Biochemist: The target is the HicB-like antitoxin of toxin-antitoxin system domain-containing protein.

Target sequence: MRYPVAIEPDTKSTAFGIVVPDLPGCFSAGDTMDEAIANAEEAASAWIDATLDSDQAIPEPSSISDLYKDPDYKGWSFGFINIDPALLSDRVKRVNITLPERVLKRLDLLAKKSGETRSGMIASLTLKAQKQTDHRSAVMI

Starting binder sequence: SRKLLSLKEMRFVVEQFLDMAKKAPSKEQEDLILEYGEKLKKLAEELEGGADKKEINREFSRDFREFASKFAEKFPDDPAGISNEVFIDNHLN

Computed backbone of the complex, before any changes:
């Protein structure tokens, strides 16, 4: 899935700012174009994931020609970001994992305490850890 | 990545806060965005005026994290909160 992006007007600066107009409040930056695009893809993926968690519709991508015509972006550069459809899929996949026994025991105790299955707890912890990483020192999965 | 924001990057962030405030769906949300946008703008102006880059970045990061935490708490259904938290982690630690 591709979303058009607006890129802050180029000066002699080494920094790039990117806005994703279809995703209100989604922006990124980077010291190179490649870094700024990668950061925009990560920010957009998080934006869409939060929208799915809230049971809201994902905005459809606009045409890049709509950005060319938008006076708010006069003099800006334009491009695309790619969002991996797999990161946005609720399709269930069967996986095999290997864990230290002490870790598996703790996972199962957490699942039981929360009234979730082992798989449900893994999913919940993964999504919580992604959100908490943005606020404070939290363990990343 | 753990790097310091440049003055241009700080100004870009401030511009995004002003745009978010203009498009905010409620007065309550607009007011929170503008409150922190003004704090961040002042820090960018202090950096432009010759303040220490490391110290300004520390304060910028602190104020931005405080905004993101309050925004996510008060407006949990707005996906911009989680997107801004990703921006912080990529740039401000």
């Amino acid at each position: 899935m591709r979303y058009p992006v607006a890129i802050e007007p180029d000066t002699k600066s080494t920094a790039f700012g990117i806005v994703v107009p279809d995703l209100p409040g989604c922006f990124s930056a980077g010291d190179t174009m490649d870094e700024a695009i990668a950061n925009a893809e990560e920010a957009a993926s998080a934006w869409i994931d939060a929208t799915l968690d809230s049971d809201q519709a994902i905005p459809e991508p606009s045409s890049i020609s709509d950005l060319y015509k938008d006076p708010d972006y006069k003099g800006w550069s334009f491009g695309f970001i790619n969002i991996d459809p797999a990161l946005l899929s609720d399709r269930v996949k069967r996986v095999n994992i290997t864990l230290p026994e002490r870790v598996l025991k703790r996972l199962d105790l957490l699942a039981k305490k929360s009234g979730e299955t082992r798989s449900g707890m893994i999913a919940s912890l993964t999504l919580k850890a992604q959100k908490q990483t943005d606020h404070r020192s939290a363990v990343m999965i | 990545s753990r790097k310091l924001l440049s003055l241009k990057e700080m100004r870009f962030v401030v511009e995004q806060f002003l745009d978010m405030a203009k498009k905010a769906p409620s007065k309550e949300q607009e007011d929170l965005i503008l409150e922190y946008g003004e704090k961040l703008k002042k820090l960018a102006e202090e950096l432009e005026g010759g303040a220490d880059k490391k110290e300004i970045n520390r304060e910028f990061s602190r104020d931005f994290r405080e905004f993101a935490s309050k925004f996510a708490e008060k407006f949990p259904d707005d996906p911009a909160g989680i997107s801004n938290e990703v921006f912080i982690d990529n740039h401000l630690n």

All structures and outcomes here come from computation, not from experiment.

In your view, is the binder substitution R65G a gain or a loss for binding?

Structural biologist: A wash, by prediction, so the starting design remains the incumbent. Neither arginine nor glycine at this spot in helix 3 keeps a steady contact with the target. Elsewhere, binder Lys8 trades target Ser13 for Glu8, and binder Ser83 loosens its hold, at no apparent net cost.

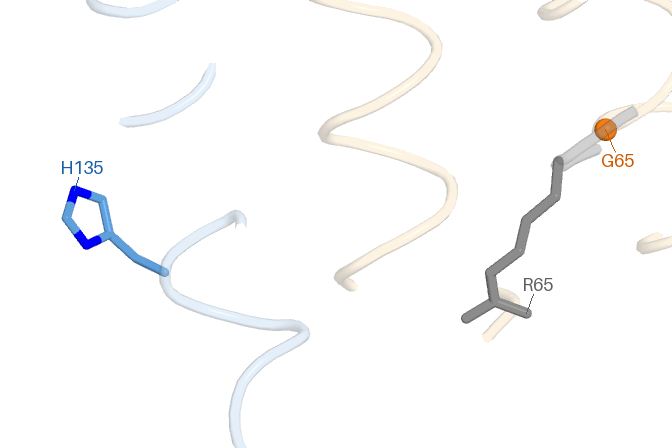
R65G is shown near target His135, with the old side chain gray, the new one orange and the target blue. In every panel, a dashed line is a polar contact in that particular model; the text follows the consensus of the predictions, so the two can differ.

Biochemist: Is R65Q likely to make the binder stickier?

Structural biologist: No, it is predicted to be less sticky. The design cannot be placed reliably on the target. Since binder Arg65 has no steady partner there and glycine is tolerated, the contacts don't explain the drop.

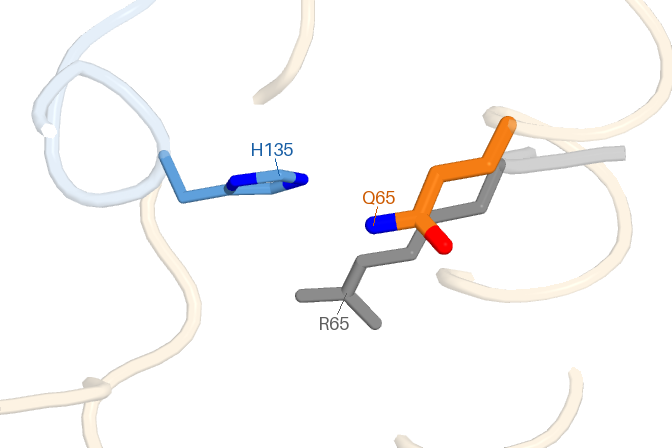
R65Q is shown with target His135.

Biochemist: Is binding diminished in the F12H design?

Structural biologist: Yes, predicted binding is greatly diminished. Binder Phe12, in helix 1, lies against target Glu8, Gly17, Ile18, Val19 and Phe27, a largely nonpolar patch formed mostly by strands. Histidine yields no trustworthy complex, and I infer that its smaller, more polar ring covers that surface poorly.

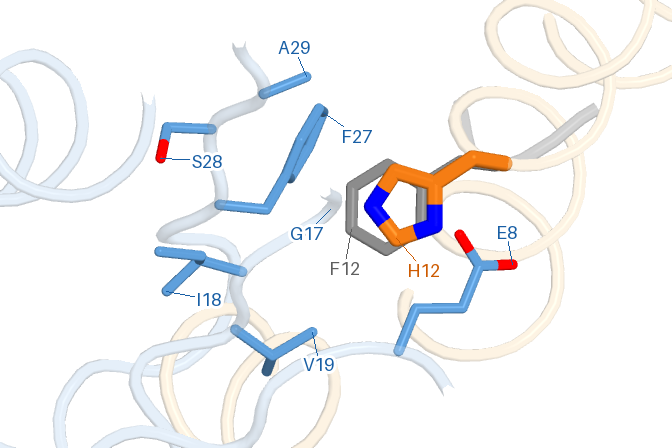
F12H is laid onto the incumbent's pose, by target Glu8, Gly17, Ile18, Val19 and Phe27.

Biochemist: Does the D77L design still hold onto the target as well as the incumbent?

Structural biologist: No, it is expected to hold on less well. Binder Asp77 sits in a loop and hydrogen-bonds through its backbone to target Gln56, while the leucine design has no dependable placement. Leucine has the same backbone atoms, so the cost may lie in the loop's shape, which aspartate often helps to set.

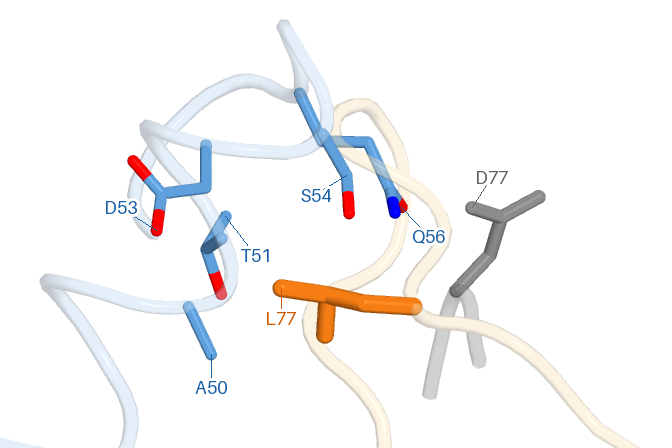
D77L is laid onto the incumbent's pose, near target Asp53, Ser54 and Gln56.

Biochemist: Is K8M bad news for binding?

Structural biologist: Yes, the prediction is bad news. Binder Lys8, in helix 1, rests against target Ser13 and hydrogen-bonds to the backbone of target Ala15. With methionine, the binding arrangement becomes uncertain. This polar target loop, with acidic residues nearby, probably suits a charged amine better than a nonpolar tip.

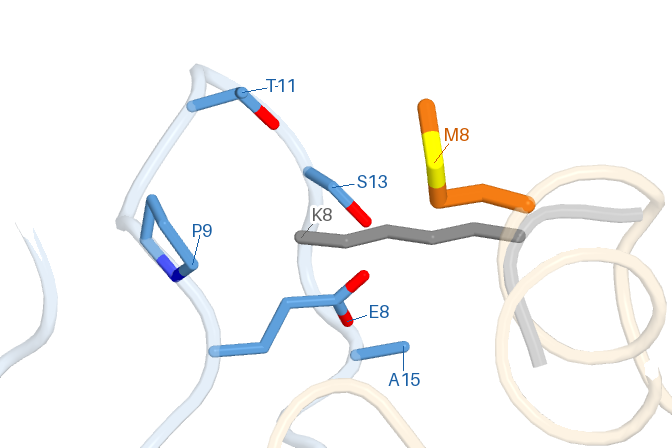
K8M is laid onto the incumbent's pose, with target Glu8, Ser13 and Ala15.

Biochemist: Is binding lower or higher after V86R?

Structural biologist: Neither; it is computed to be essentially the same, and the incumbent stays. Binder Val86, in helix 4, sits against Glu42, Ala43 and Ala46 of a target helix. Arginine keeps the Ala46 contact and forms salt bridges to target Glu42 and Asp134. However, binder Ala80 and Ser83 lose contacts, which may cancel the benefit.

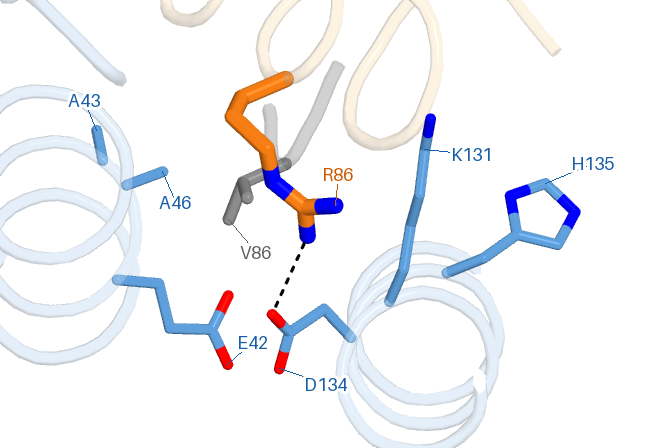
V86R is shown with target Glu42, Ala43, Ala46 and Asp134.

Biochemist: Would you call D19L a gain or a loss?

Structural biologist: A predicted gain, and this design becomes the incumbent. Binder Asp19, in helix 1, has no steady partner, whereas leucine reaches target Asp72 and Tyr73. Binder Phe12 also picks up target Trp76, though binder Ala80 and Ser83 give up contacts. Leucine plausibly helps by covering an aromatic surface while removing a negative charge near a target aspartate.

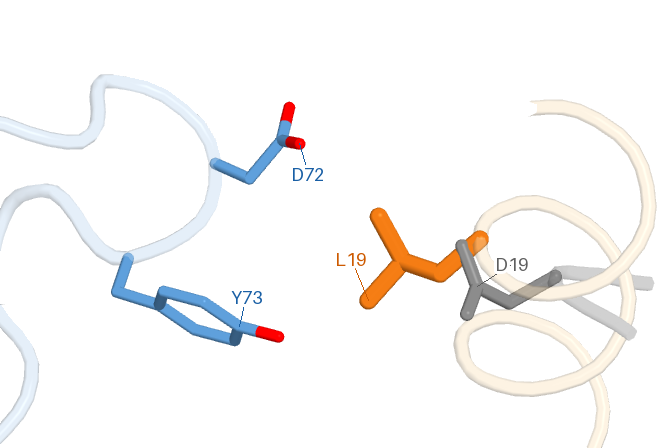
D19L is shown with target Asp72 and Tyr73.

Biochemist: With D19L carried forward, is S83Y likely to make the binder stickier?

Structural biologist: No, it is modelled as far less sticky. Binder Ser83, in helix 4, only grazes target Gly25, Cys26, Ala43 and Trp47, and tyrosine leaves no credible docking. Light contact need not mean spare room: a bulky ring here probably pushes the surfaces apart.

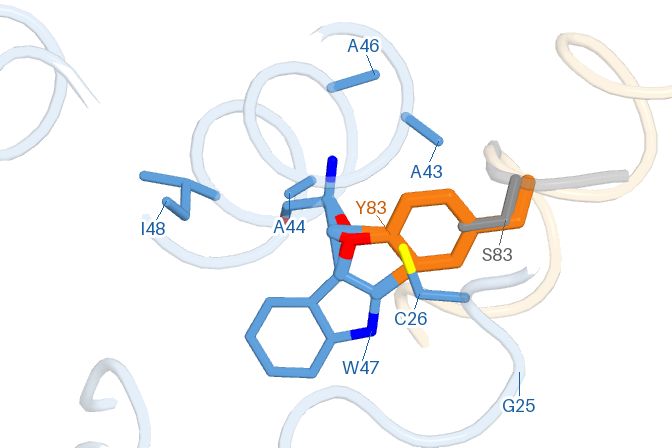
S83Y is shown with target Gly25, Cys26, Ala43 and Trp47.

Biochemist: Is binding diminished in the M20Y/R65F design?

Structural biologist: Yes, sharply, according to the prediction. Binder Met20, in helix 1, lies across target Gly25 and Phe27, while binder Arg65 has no lasting contact. The new design has no reliable placement. A rigid tyrosine may fit less well than flexible methionine, but the two substitutions come together, so neither can take the blame alone.

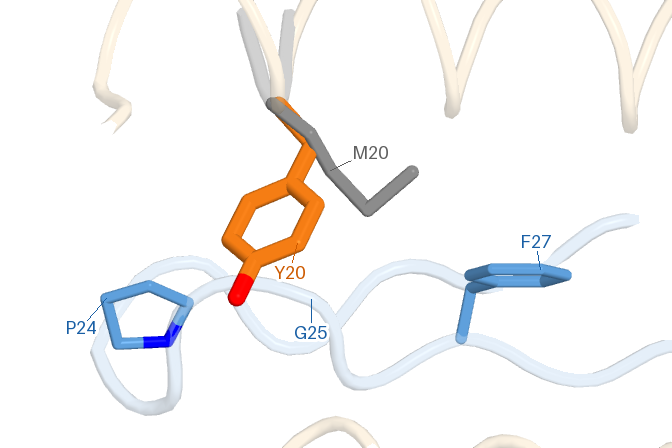
M20Y is shown with target Pro24, Gly25 and Phe27.

Biochemist: Does the E85S design hold on as well as the incumbent?

Structural biologist: No, its predicted hold is weaker. Binder Glu85, in helix 4, just brushes target His135, and serine keeps no steady contact. The binder shifts: its Ser83 gains a hydrogen bond to target Trp47, but its Lys8 and Glu9 lose contacts with target Ala15, and its Phe12 leaves target Val19.

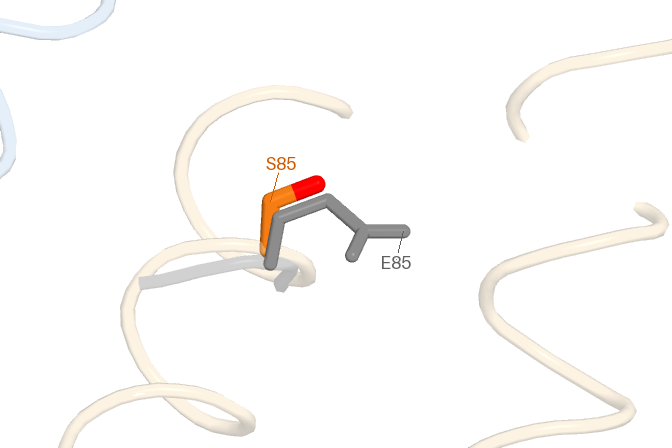
E85S is shown with the old binder laid onto the new pose.

Biochemist: Is E85M bad news for binding?

Structural biologist: Yes, it's bad news in the model. Methionine settles against target His135, and binder Lys8 and Ser83 gain packing contacts, yet Lys8 again loses its hydrogen bond to target Ala15. Both serine and methionine remove a negative charge, which may matter, although glutamate's faint contact doesn't establish why.

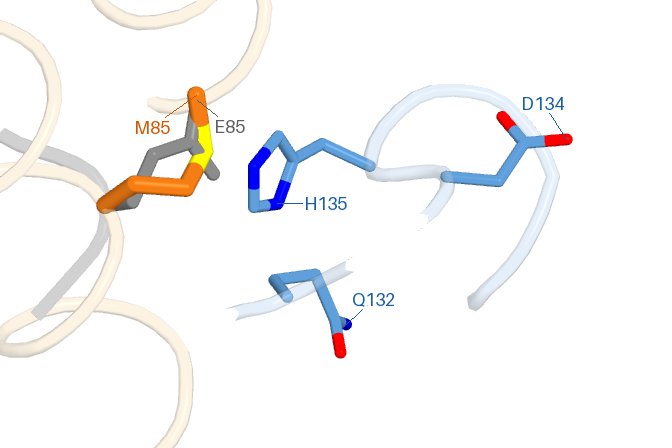
E85M is shown with target Gln132, Asp134 and His135.

Biochemist: Is binding lower or higher after Q16A?

Structural biologist: Higher, as computed, so Q16A joins D19L in the incumbent. Both glutamine and alanine at this helix 1 position touch target Phe27. With alanine, binder Phe12 adds target Ser28, binder Glu15 meets target Trp76, and binder Lys23 hydrogen-bonds to the backbone of target Pro21. A small, helix-favoring residue seems to let the whole helix sit more snugly.

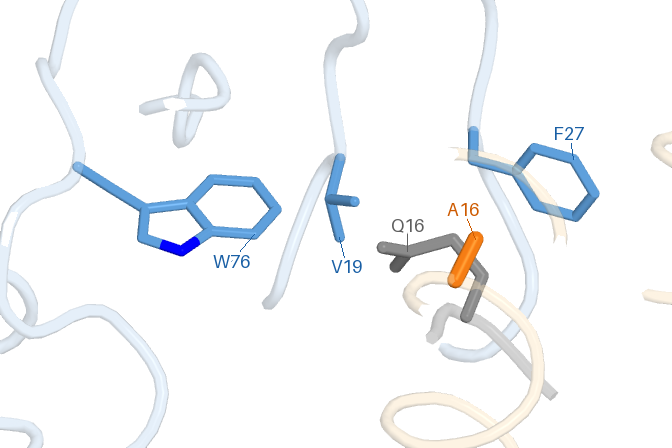
Q16A is shown with target Val19, Phe27 and Trp76.

Biochemist: Is F17W/L19V a gain or a loss against that incumbent?

Structural biologist: A large predicted loss. In binder helix 1, Trp17 presses against target Phe27, which Phe17 only skims. However, binder Val19 retains just target Tyr73, where leucine also reaches Asp72 and Trp76. Binder Phe12 and Lys23 lose contacts too. Valine may be too short, or tryptophan too bulky; this design cannot separate the two.

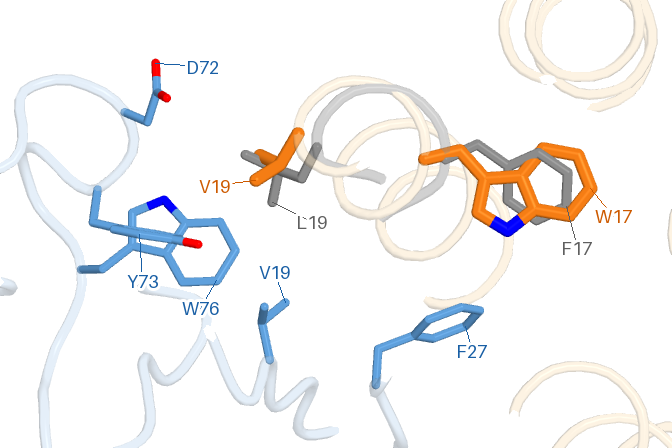
F17W/L19V is shown with target Phe27, Asp72, Tyr73 and Trp76.

Biochemist: Is D77M/E85L likely to make the binder stickier?

Structural biologist: No, it is expected to be much less sticky. The binder's loop residue 77 goes from a backbone hydrogen bond with target Gln56 to a glancing contact. Binder residue 85 leaves target His135 for Gly25 as the pose shifts. Binder Lys8 exchanges target Glu8 and Ala15 for Thr11 and Lys12, and binder Phe12 loses target Ile18. Other substitutions at each position fare poorly alone, so both could contribute.

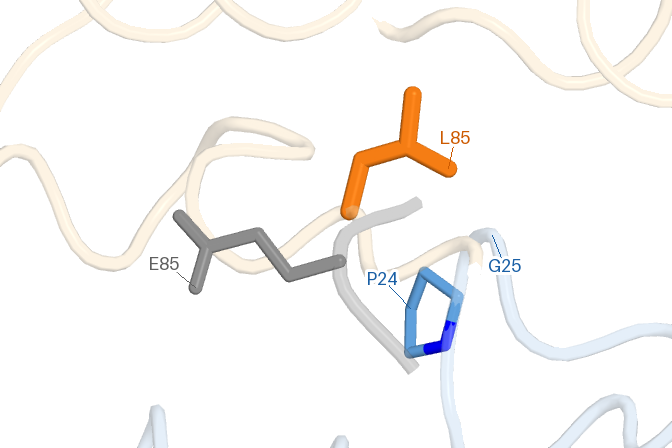
E85L is shown near target Pro24 and Gly25, with the old binder laid onto the new pose.

Biochemist: Is binding diminished with F12Q?

Structural biologist: Yes, modelled binding is severely diminished. In the incumbent, binder Phe12 covers its original patch plus target Ser28 and Trp76. Glutamine, like histidine, gives no convincing complex. Together they suggest that this site needs a broad, hydrophobic ring.

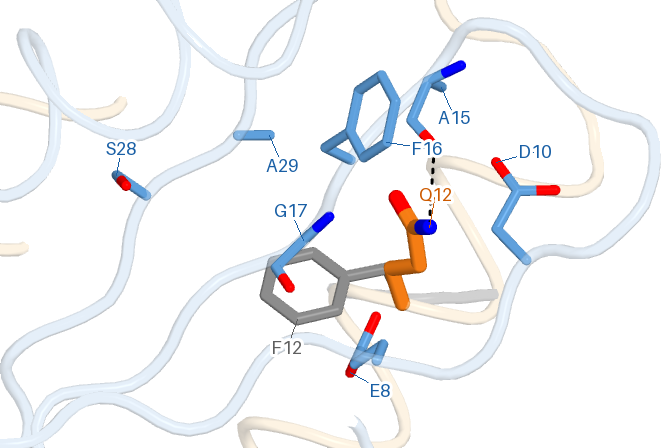
F12Q is shown with target Glu8, Gly17, Ser28 and Ala29.

Biochemist: Does the H91Y design hold on as well as before?

Structural biologist: Yes, about as well in the prediction, so the incumbent keeps histidine. Either ring at this helix 4 position rests on target Ala29 and hydrogen-bonds to its backbone. Tyrosine adds a hydrogen bond to target Asn39, while binder Phe12 and Asp89 lose contacts. An extra hydrogen bond often buys little, because its partners must first give up bonds to water.

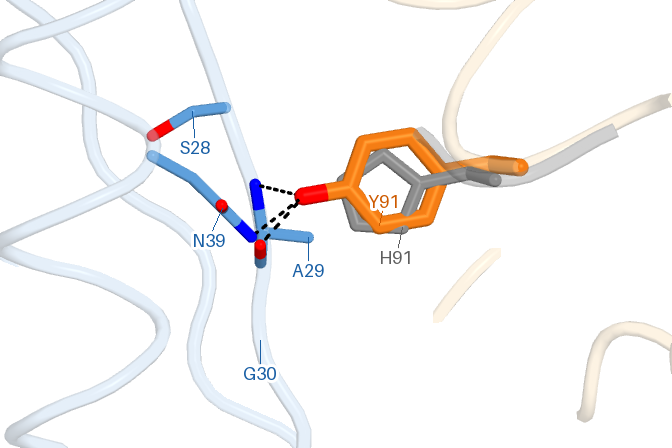
H91Y is shown with target Ala29 and Asn39.

Biochemist: Is V86N bad news for binding?

Structural biologist: Yes, very bad news for predicted binding. Valine fits against target Glu42 and Ala43, which asparagine hardly reaches. Binder Lys8 and Lys23 also lose polar links to the target. Arginine is tolerated here in the starting design, perhaps because its long carbon stem still packs and its tip forms salt bridges. Asparagine offers neither and is less suited to a helix.

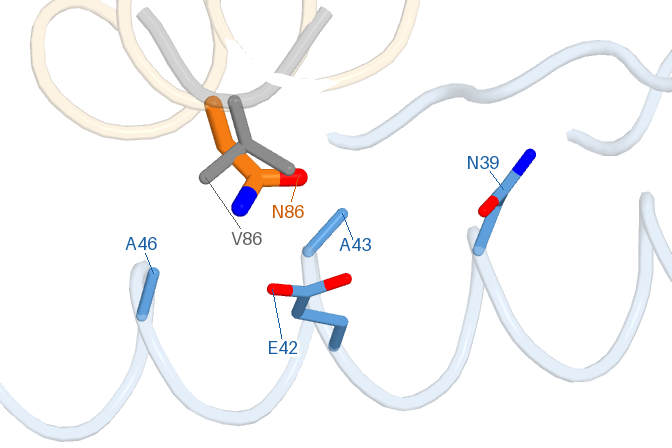
V86N is shown with target Glu42, Ala43 and Ala46.

Biochemist: Is binding lower or higher after E73K/N84L?

Structural biologist: Much higher, by prediction, making this the new incumbent. Binder Asn84, in helix 4, only grazes target Phe27, whereas leucine packs against the ring. Binder Phe17 now engages it too, and binder Ser83 meets target Cys26 and regains its hydrogen bond to the backbone of target Ala43. Binder residue 73, in helix 3, has no steady contact as glutamate or lysine. Enclosing Phe27 is a plausible explanation, but lysine could help through longer-range attraction to acidic residues, and neither substitution is tested alone.

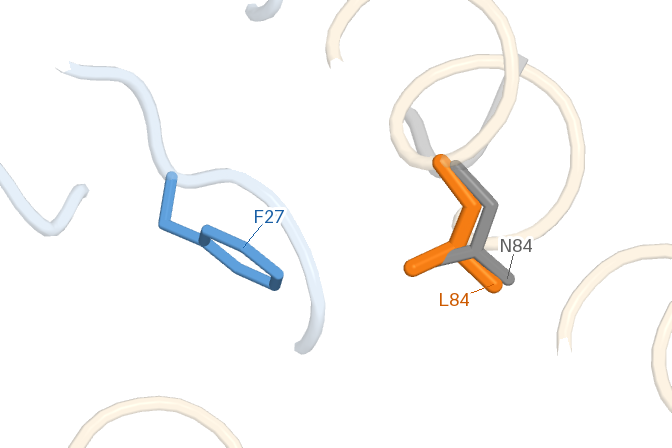
N84L is shown with target Phe27.

Biochemist: Which design ranks best overall?

Structural biologist: The one carrying Q16A/D19L/E73K/N84L. It is predicted to bind far better than the start, with a confidently modelled interface.

Its sequence is: SRKLLSLKEMRFVVEAFLLMAKKAPSKEQEDLILEYGEKLKKLAEELEGGADKKEINREFSRDFREFASKFAKKFPDDPAGISLEVFIDNHLN

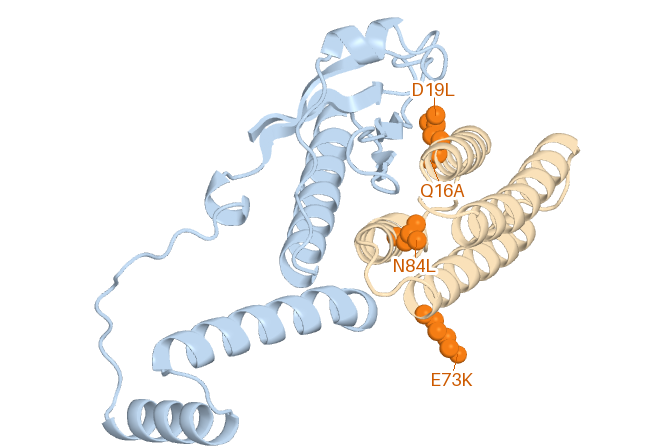
The whole final complex is shown with the target pale blue, the binder pale orange and the side chains that differ from the start as orange spheres.

Biochemist: What does this target want from a binder?

Structural biologist: The predictions favor hydrophobic cover around target Phe27, supplied by binder Phe12, Ala16, Phe17, Phe64, Leu84 and Phe87. In binder helix 1, they favor phenylalanine at 12, a small residue at 16, and leucine at 19 to reach target Tyr73 and Trp76. In helix 4, they favor a small side chain at 83 and one at 86 that can pack against the target helix. Leucine at 84 is supported only together with lysine at 73.

Around that core, they favor keeping the binder's polar residues: Lys8 for target Glu8, Ser13 and Ala15, Asp77 in the loop by target Gln56, and histidine or tyrosine at 91 for target Ala29. Binder Glu85 is also preferred, despite its faint contact. The things to avoid in the binder are polar replacements at 12, bulk at 83, asparagine at 86, and nonpolar replacements for the charges at 8, 77 and 85.